The target is a sulfurtransferase from Moraxellaceae.

Target sequence: MPIEIPTVDSDGHLINHLEWTPEVAHLLAAHDDLVLTEVHLQVLFAMRIFYQRFEHAPATRPLIKFLLQSIGPEMTNAHLMALFNTGLVARTLARLSGLPKPANCL

Starting binder sequence: PSLFDKLVEFFEKLAETFSSEEVFEMMDKMLDVMDDRTESIFDELIEEAKKNGEDAEEIERLFKKTMRSLYQFEEDLYEEVFKRIKELEKKRQ

The structures and binding effects described here are all computed predictions, not measurements.

Problem. What happens with arginine in place of the binder's Glu75, on helix 3?

Solution. Predicted affinity falls. Glu75 hydrogen-bonds to target Thr60, whereas the arginine candidate cannot be placed reliably. The likely cost is trading a hydrogen-bond acceptor for a long, positive side chain. The starting design remains the parent, the design on which edits are made.

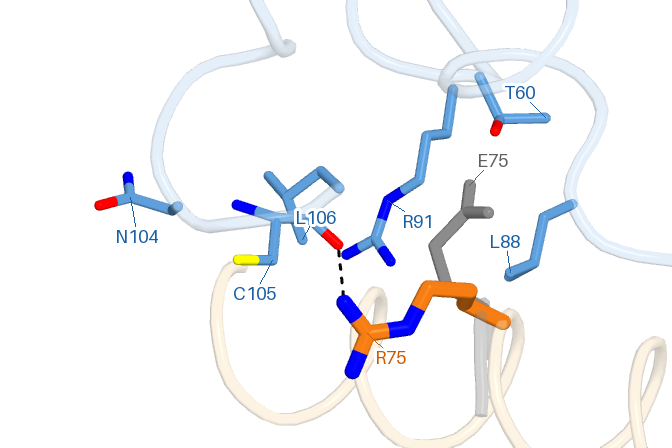
Arginine (orange) in place of binder Glu75 (gray), with target residues including Thr60, Leu88 and Arg91 in blue. Throughout, dashed lines are the polar contacts of just the one model drawn; some don't hold up in repeat predictions, and the text doesn't count them.

Problem. How does the binder fare with glutamine in place of Glu79, on helix 3?

Solution. Predicted binding is essentially unchanged. Both side chains rest against target Leu88, a contact that seems not to need the charge. The parent keeps Glu79.

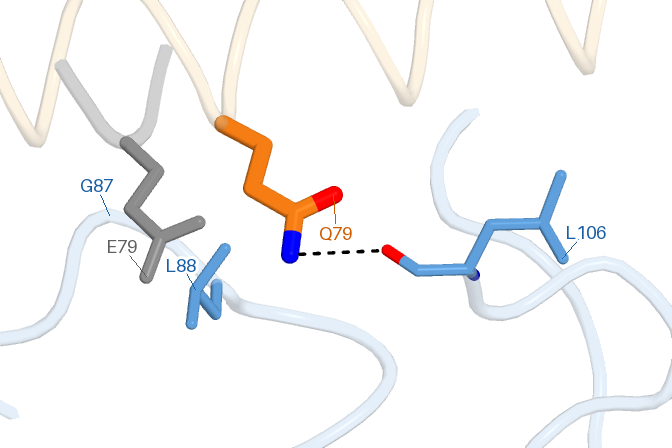
Glutamine in place of binder Glu79, with target Gly87, Leu88 and Leu106.

Problem. What does lysine in place of the binder's Glu75 do?

Solution. The candidate comes out behind in the prediction and is dropped. Its position on the target is uncertain. Like arginine, lysine cannot accept a side-chain hydrogen bond, which suggests that target Thr60 favors an acceptor here.

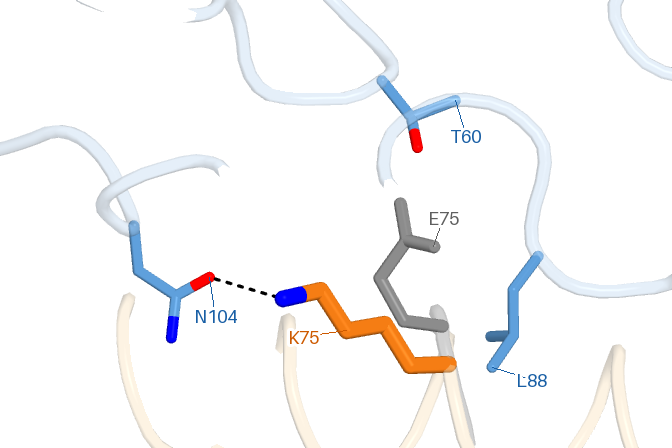
Lysine in place of binder Glu75, with target Thr60, Leu88 and Asn104.

Problem. What is the effect of phenylalanine in place of Tyr78, on the binder's helix 3?

Solution. Computed binding stays about level. Removing the hydroxyl removes a hydrogen bond to target Asn77, but the ring still lies against that residue and now meets target Met81. Binder Asp28 also gains contact with Asn77, so added packing may offset the lost bond. Tyr78 stays.

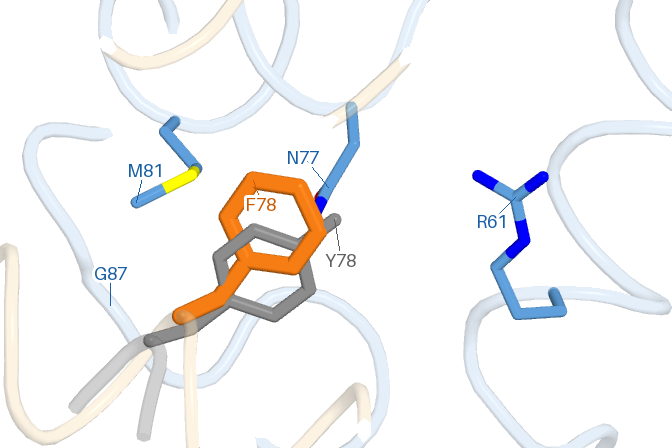
Phenylalanine in place of binder Tyr78, with target Arg61, Asn77 and Met81.

Problem. How does a candidate do with methionine in place of Phe24, on helix 2, and leucine in place of Phe82, on helix 3?

Solution. Predicted binding is reduced, and neither edit is kept. In the parent, Phe24 covers target Ala78 and Met81, while Phe82 lies against target Met81, Asn85, Thr86 and Gly87. The candidate has no dependable modelled arrangement, and the loss cannot be assigned to either edit alone.

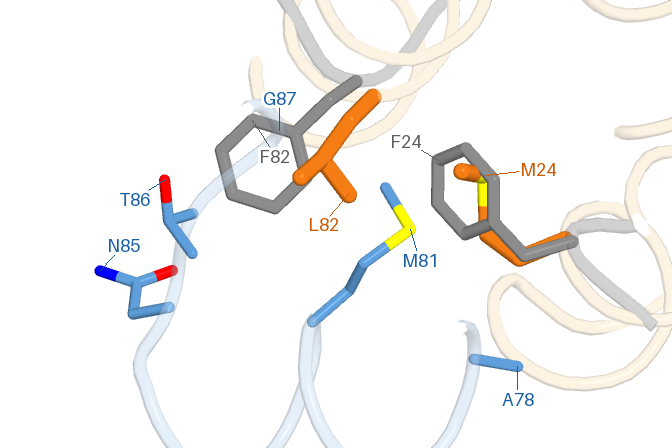
Methionine and leucine in place of binder Phe24 and Phe82, overlaid on the parent's pose, with target Ala78, Met81 and Asn85.

Problem. What follows from valine in place of the binder's Phe24, together with alanine in place of Gln72 on helix 3?

Solution. Predicted affinity rises. The compact valine contacts target Asn77 and Met81, where the ring contacts Ala78 and Met81. Gln72 only grazes target Asn104, Cys105 and Leu106, and alanine has no consistent partner.

Elsewhere, binder Asp28, Glu75 and Tyr78 gain packing against target Asn77, Ala59 and Thr60, respectively, while binder Tyr78 loses its packing on Asn77 and binder Phe82 leaves Met81. The smaller side chains may let the helices settle differently, though their separate effects are unknown. Both edits pass into the new parent.

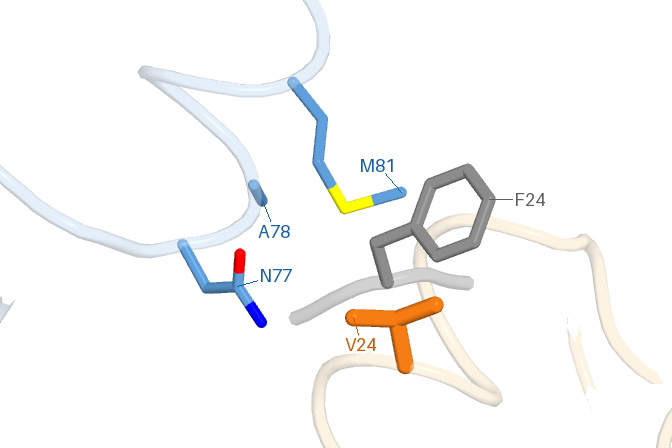
Valine in place of binder Phe24, with target Asn77, Ala78 and Met81.

Problem. How does this parent respond to aspartate in place of Phe82?

Solution. Computed binding goes down sharply. The parent's ring sits against target Gly87 and Leu88, and the candidate cannot be positioned with confidence. A short, charged side chain probably makes a poor cover for this largely nonpolar patch. Phe82 is retained.

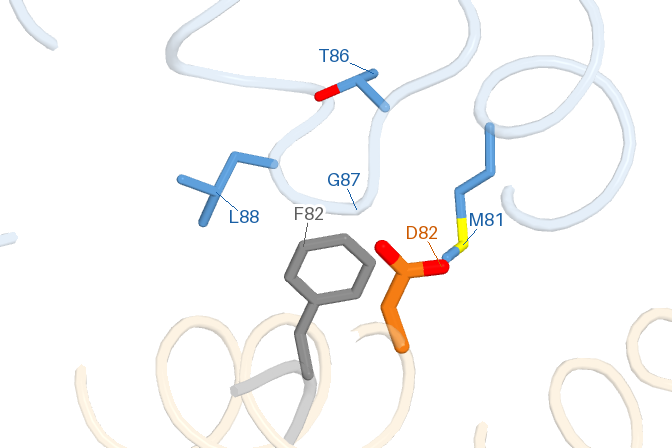
Aspartate in place of binder Phe82, with target Met81, Thr86, Gly87 and Leu88.

Problem. What happens with phenylalanine in place of Leu31, on the binder's helix 2, and aspartate in place of Glu75?

Solution. This candidate comes out ahead in the prediction. Phe31 packs against target Arg61, which leucine hardly reaches. Asp75 keeps the hydrogen bonds to the side chain and backbone of target Thr60, adds one to target Asn104, and trades packing on target Ala59 for Leu88. The shorter acid may fit more closely while preserving the acceptor chemistry.

Binder Glu74 also gains a salt bridge to Arg61, and binder Val24 and Tyr78 gain packing on target Ala78 and Asn77, respectively. Both edits are carried forward, with neither tested alone.

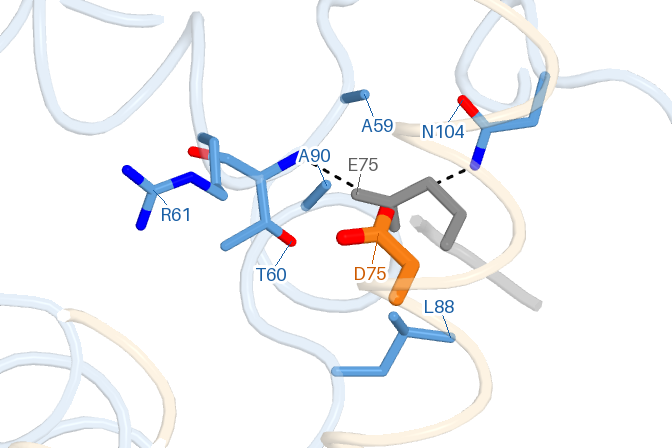
Aspartate in place of binder Glu75, with target Ala59, Thr60, Leu88 and Asn104.

Problem. How does a candidate with glutamate in place of both Asp28 and Phe31, on helix 2, compare?

Solution. It ranks far worse in predicted binding and is discarded. Asp28 forms a salt bridge with target Arg61 and a hydrogen bond with target Asn77. The longer Glu28 reaches the backbone of Asn77 but lacks the bridge, and Glu31 touches Arg61 without forming one. Binder Tyr78 also loses its bond to Arg61 and its contact with target Met81. Another acid may crowd an already acidic face, but either edit could be responsible.

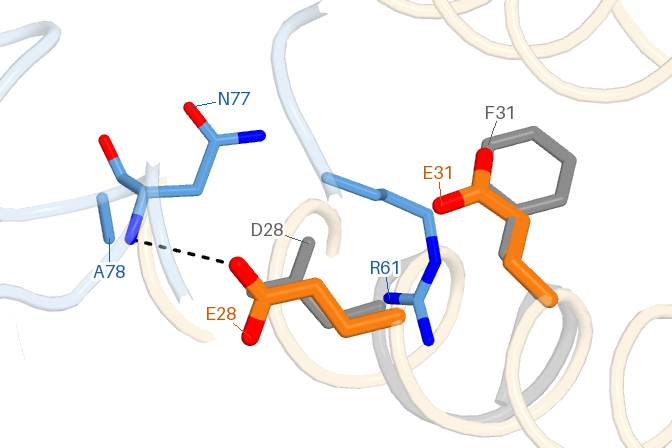
Glutamate in place of binder Asp28 and Phe31, with target Arg61, Asn77 and Ala78.

Problem. What does alanine in place of the binder's Phe31 do?

Solution. Predicted affinity hardly moves, and the parent stands. Alanine still touches target Arg61, although binder Glu74 and Tyr78 lose their polar bonds to it. The ring appears dispensable, which points toward Asp75 as the likelier source of the earlier gain.

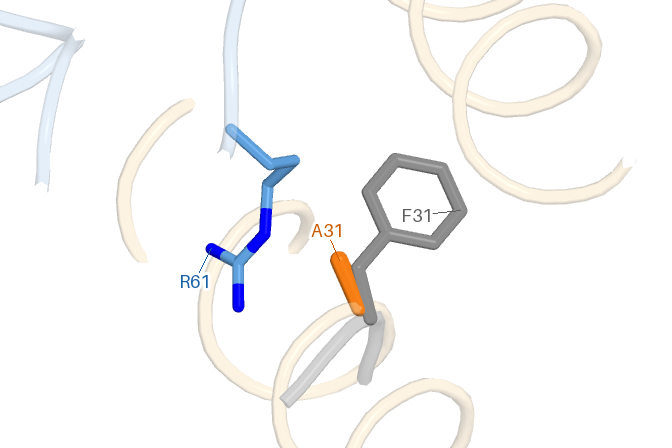
Alanine in place of binder Phe31, with target Arg61.

Problem. What results from tryptophan in place of both Phe31 and Tyr78 in the binder?

Solution. Predicted binding is greatly reduced. Trp31 still meets target Arg61. Trp78 retains packing on target Asn77 and Met81, but lacks tyrosine's packing on target Thr60 and Arg61 and its hydrogen bonds to Arg61 and Asn77. A new salt bridge from binder Glu39 to target Lys65 does not compensate. One or both rings may be too bulky, and neither is kept.

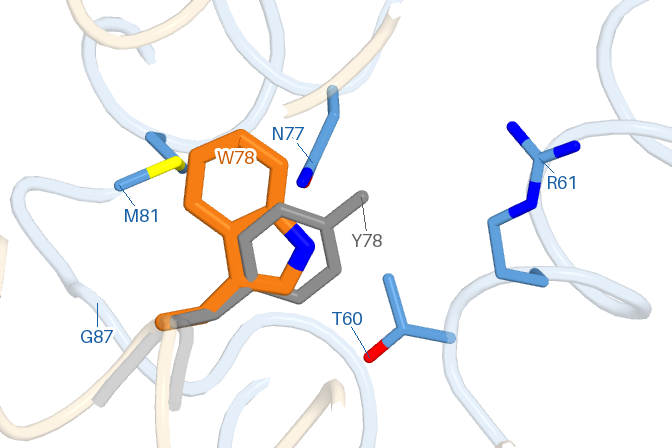
Tryptophan in place of binder Tyr78, with target Thr60, Arg61, Asn77 and Met81.

Problem. How does the binder fare with phenylalanine in place of Glu74, on helix 3?

Solution. Computed binding goes down, so Glu74 stays. The ring touches target Arg61 but cannot make glutamate's salt bridge, and binder Tyr78 loses its hydrogen bond to that arginine. The Ala31 candidate loses the same bonds without penalty, so these contacts do not fully explain the result.

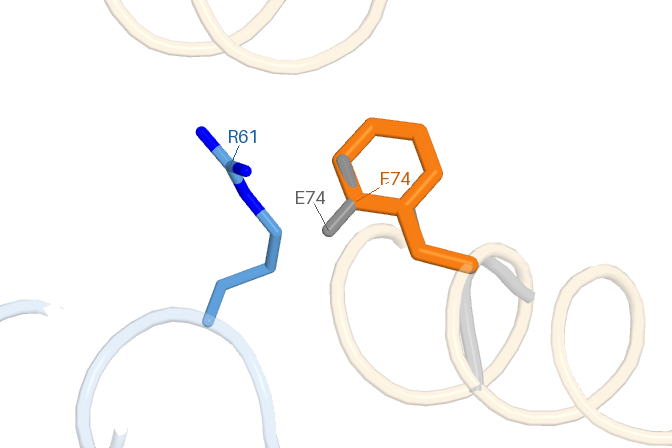
Phenylalanine in place of binder Glu74, with target Arg61.

Problem. What is the effect of glutamate in place of Asp32, on the binder's helix 2, with serine in place of Glu79?

Solution. The prediction puts candidate and parent about even. Glu32 only brushes target Arg61, and the salt bridges to it from binder positions 28, 32 and 74 disappear. Ser79 loses a bridge to target Arg91 but preserves the backbone hydrogen bond with target Gly87 and the contact with Leu88. These bridges may contribute little, perhaps because water competes for the charges. Neither edit is adopted.

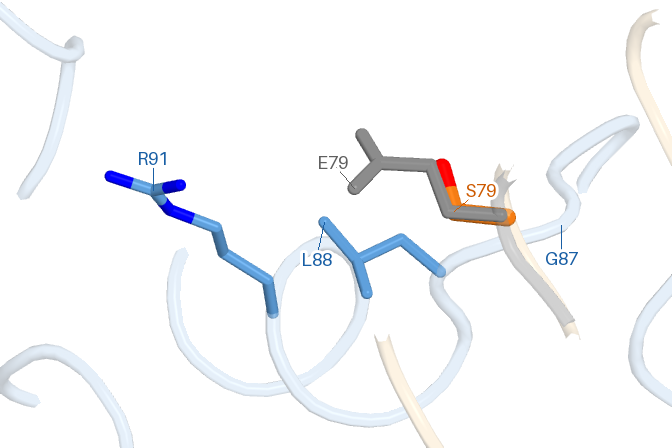
Serine in place of binder Glu79, with target Gly87, Leu88 and Arg91.

Problem. How does a candidate do with histidine in place of Val24 and tyrosine in place of helix 3's Lys86?

Solution. Predicted affinity falls steeply, and the parent is retained. Val24 nestles against target Asn77, Ala78 and Met81, while Lys86 scarcely reaches target Asn85. A polar ring may suit valine's site poorly, but with paired edits and no trustworthy pose, the cause remains open.

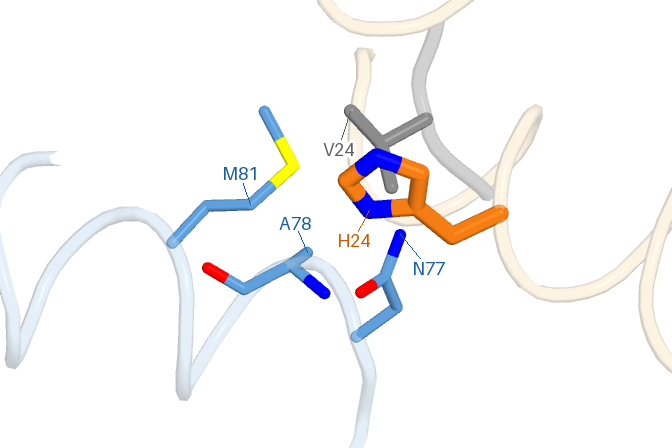
Histidine in place of binder Val24, with target Asn77, Ala78 and Met81.

Problem. What happens with asparagine in place of the binder's Asp28 and alanine in place of Ser69, on helix 3?

Solution. The candidate comes out far behind in the prediction and is set aside. Asn28 makes only glancing contact with target Arg61 and Asn77, both of which aspartate bonds to, and binder Tyr78 loses its hydrogen bond to Arg61. Ala69 gives up just a faint contact with target Cys105. Position 28 is the likelier cause, though it is not isolated.

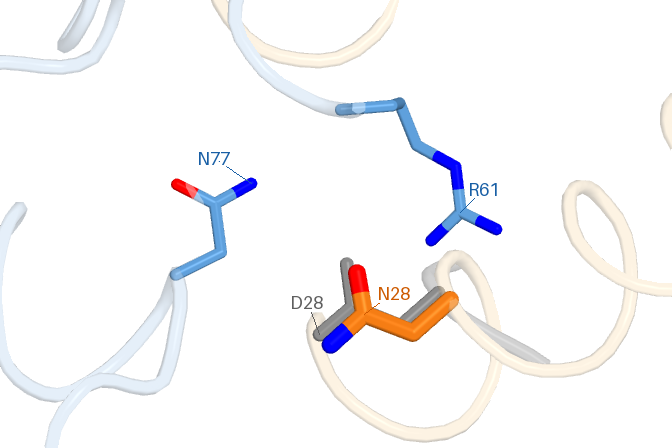
Asparagine in place of binder Asp28, with target Arg61 and Asn77.

Problem. What follows from valine in place of Glu74 and phenylalanine in place of Tyr78 in the binder?

Solution. Computed binding goes down by a large margin. Val74 touches target Arg61 without a salt bridge. Phe78 holds only target Met81, losing tyrosine's contacts with target Thr60, Arg61 and Asn77. Phenylalanine is tolerated in the starting design, so either tyrosine matters more in this parent or Val74, alone or in combination, does the damage. Both edits are dropped.

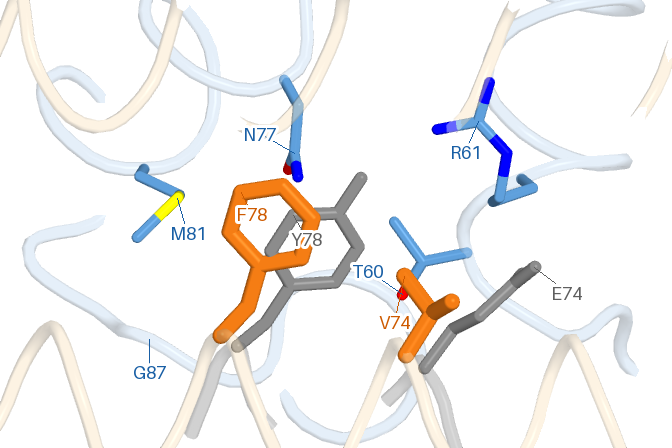
Valine and phenylalanine in place of binder Glu74 and Tyr78, with target Thr60, Arg61, Asn77 and Met81.

Problem. What does lysine in place of Glu21, on the binder's helix 2, do?

Solution. Predicted binding is about the same. Glu21 leans on target Ala78, which lysine only skims. Neither forms a salt bridge with the target, which may explain why reversing the charge matters little. The parent keeps Glu21.

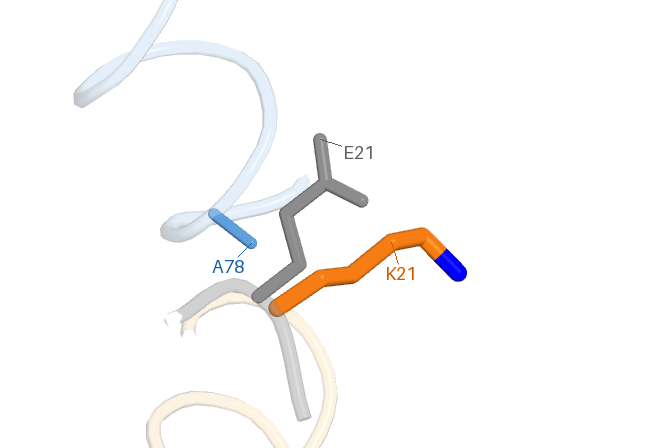
Lysine in place of binder Glu21, with target Ala78.

Problem. How does the parent respond to tyrosine in place of Phe82?

Solution. Predicted binding is improved. The ring stays against target Met81, Thr86 and Gly87, and tyrosine adds hydrogen bonds to target Asn85 and the backbone of Thr86. Binder Asp28 loses its bond to target Asn77, but engaging the patch's polar rim apparently outweighs that. The edit is kept.

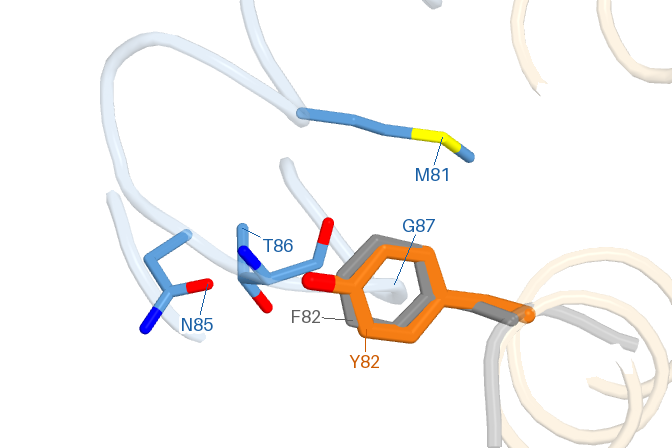
Tyrosine in place of binder Phe82, with target Met81, Asn85, Thr86 and Gly87.

This candidate is the best overall, carrying Val24, Phe31, Ala72, Asp75 and Tyr82. It ranks far better than the starting design in predicted binding, and its interface is modelled with confidence.

Final binder sequence: PSLFDKLVEFFEKLAETFSSEEVVEMMDKMFDVMDDRTESIFDELIEEAKKNGEDAEEIERLFKKTMRSLYAFEDDLYEEVYKRIKELEKKRQ

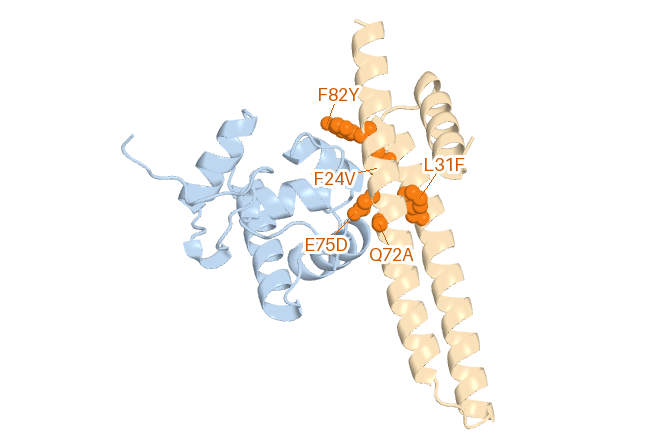
The final complex, with the target pale blue, the binder pale orange and side chains that differ from the start as orange spheres.

Against this target, the predictions favor an interface carried mainly by binder positions 75, 78 and 82. Position 75 suits a short acid that accepts hydrogen bonds from target Thr60. Tyrosine at 78 spans target Thr60, Arg61, Asn77 and Met81. Position 82 favors an aromatic ring over target Met81 and Gly87, with a hydroxyl for target Asn85 and the Thr86 backbone.

Around these, the predictions favor a compact nonpolar residue at binder position 24, and retaining Asp28 and Glu74. Binder Asp32, Asp35 and Glu74 pair with target Arg61, although not every salt bridge appears necessary, and binder positions 21, 31, 32 and 79 tolerate some change.

The predictions argue against a positive charge at 75, aspartate at 82 and phenylalanine at 74. With less certainty, because the edits come in pairs, they also disfavor histidine at 24, lengthening or neutralizing Asp28, and tryptophans at 31 and 78.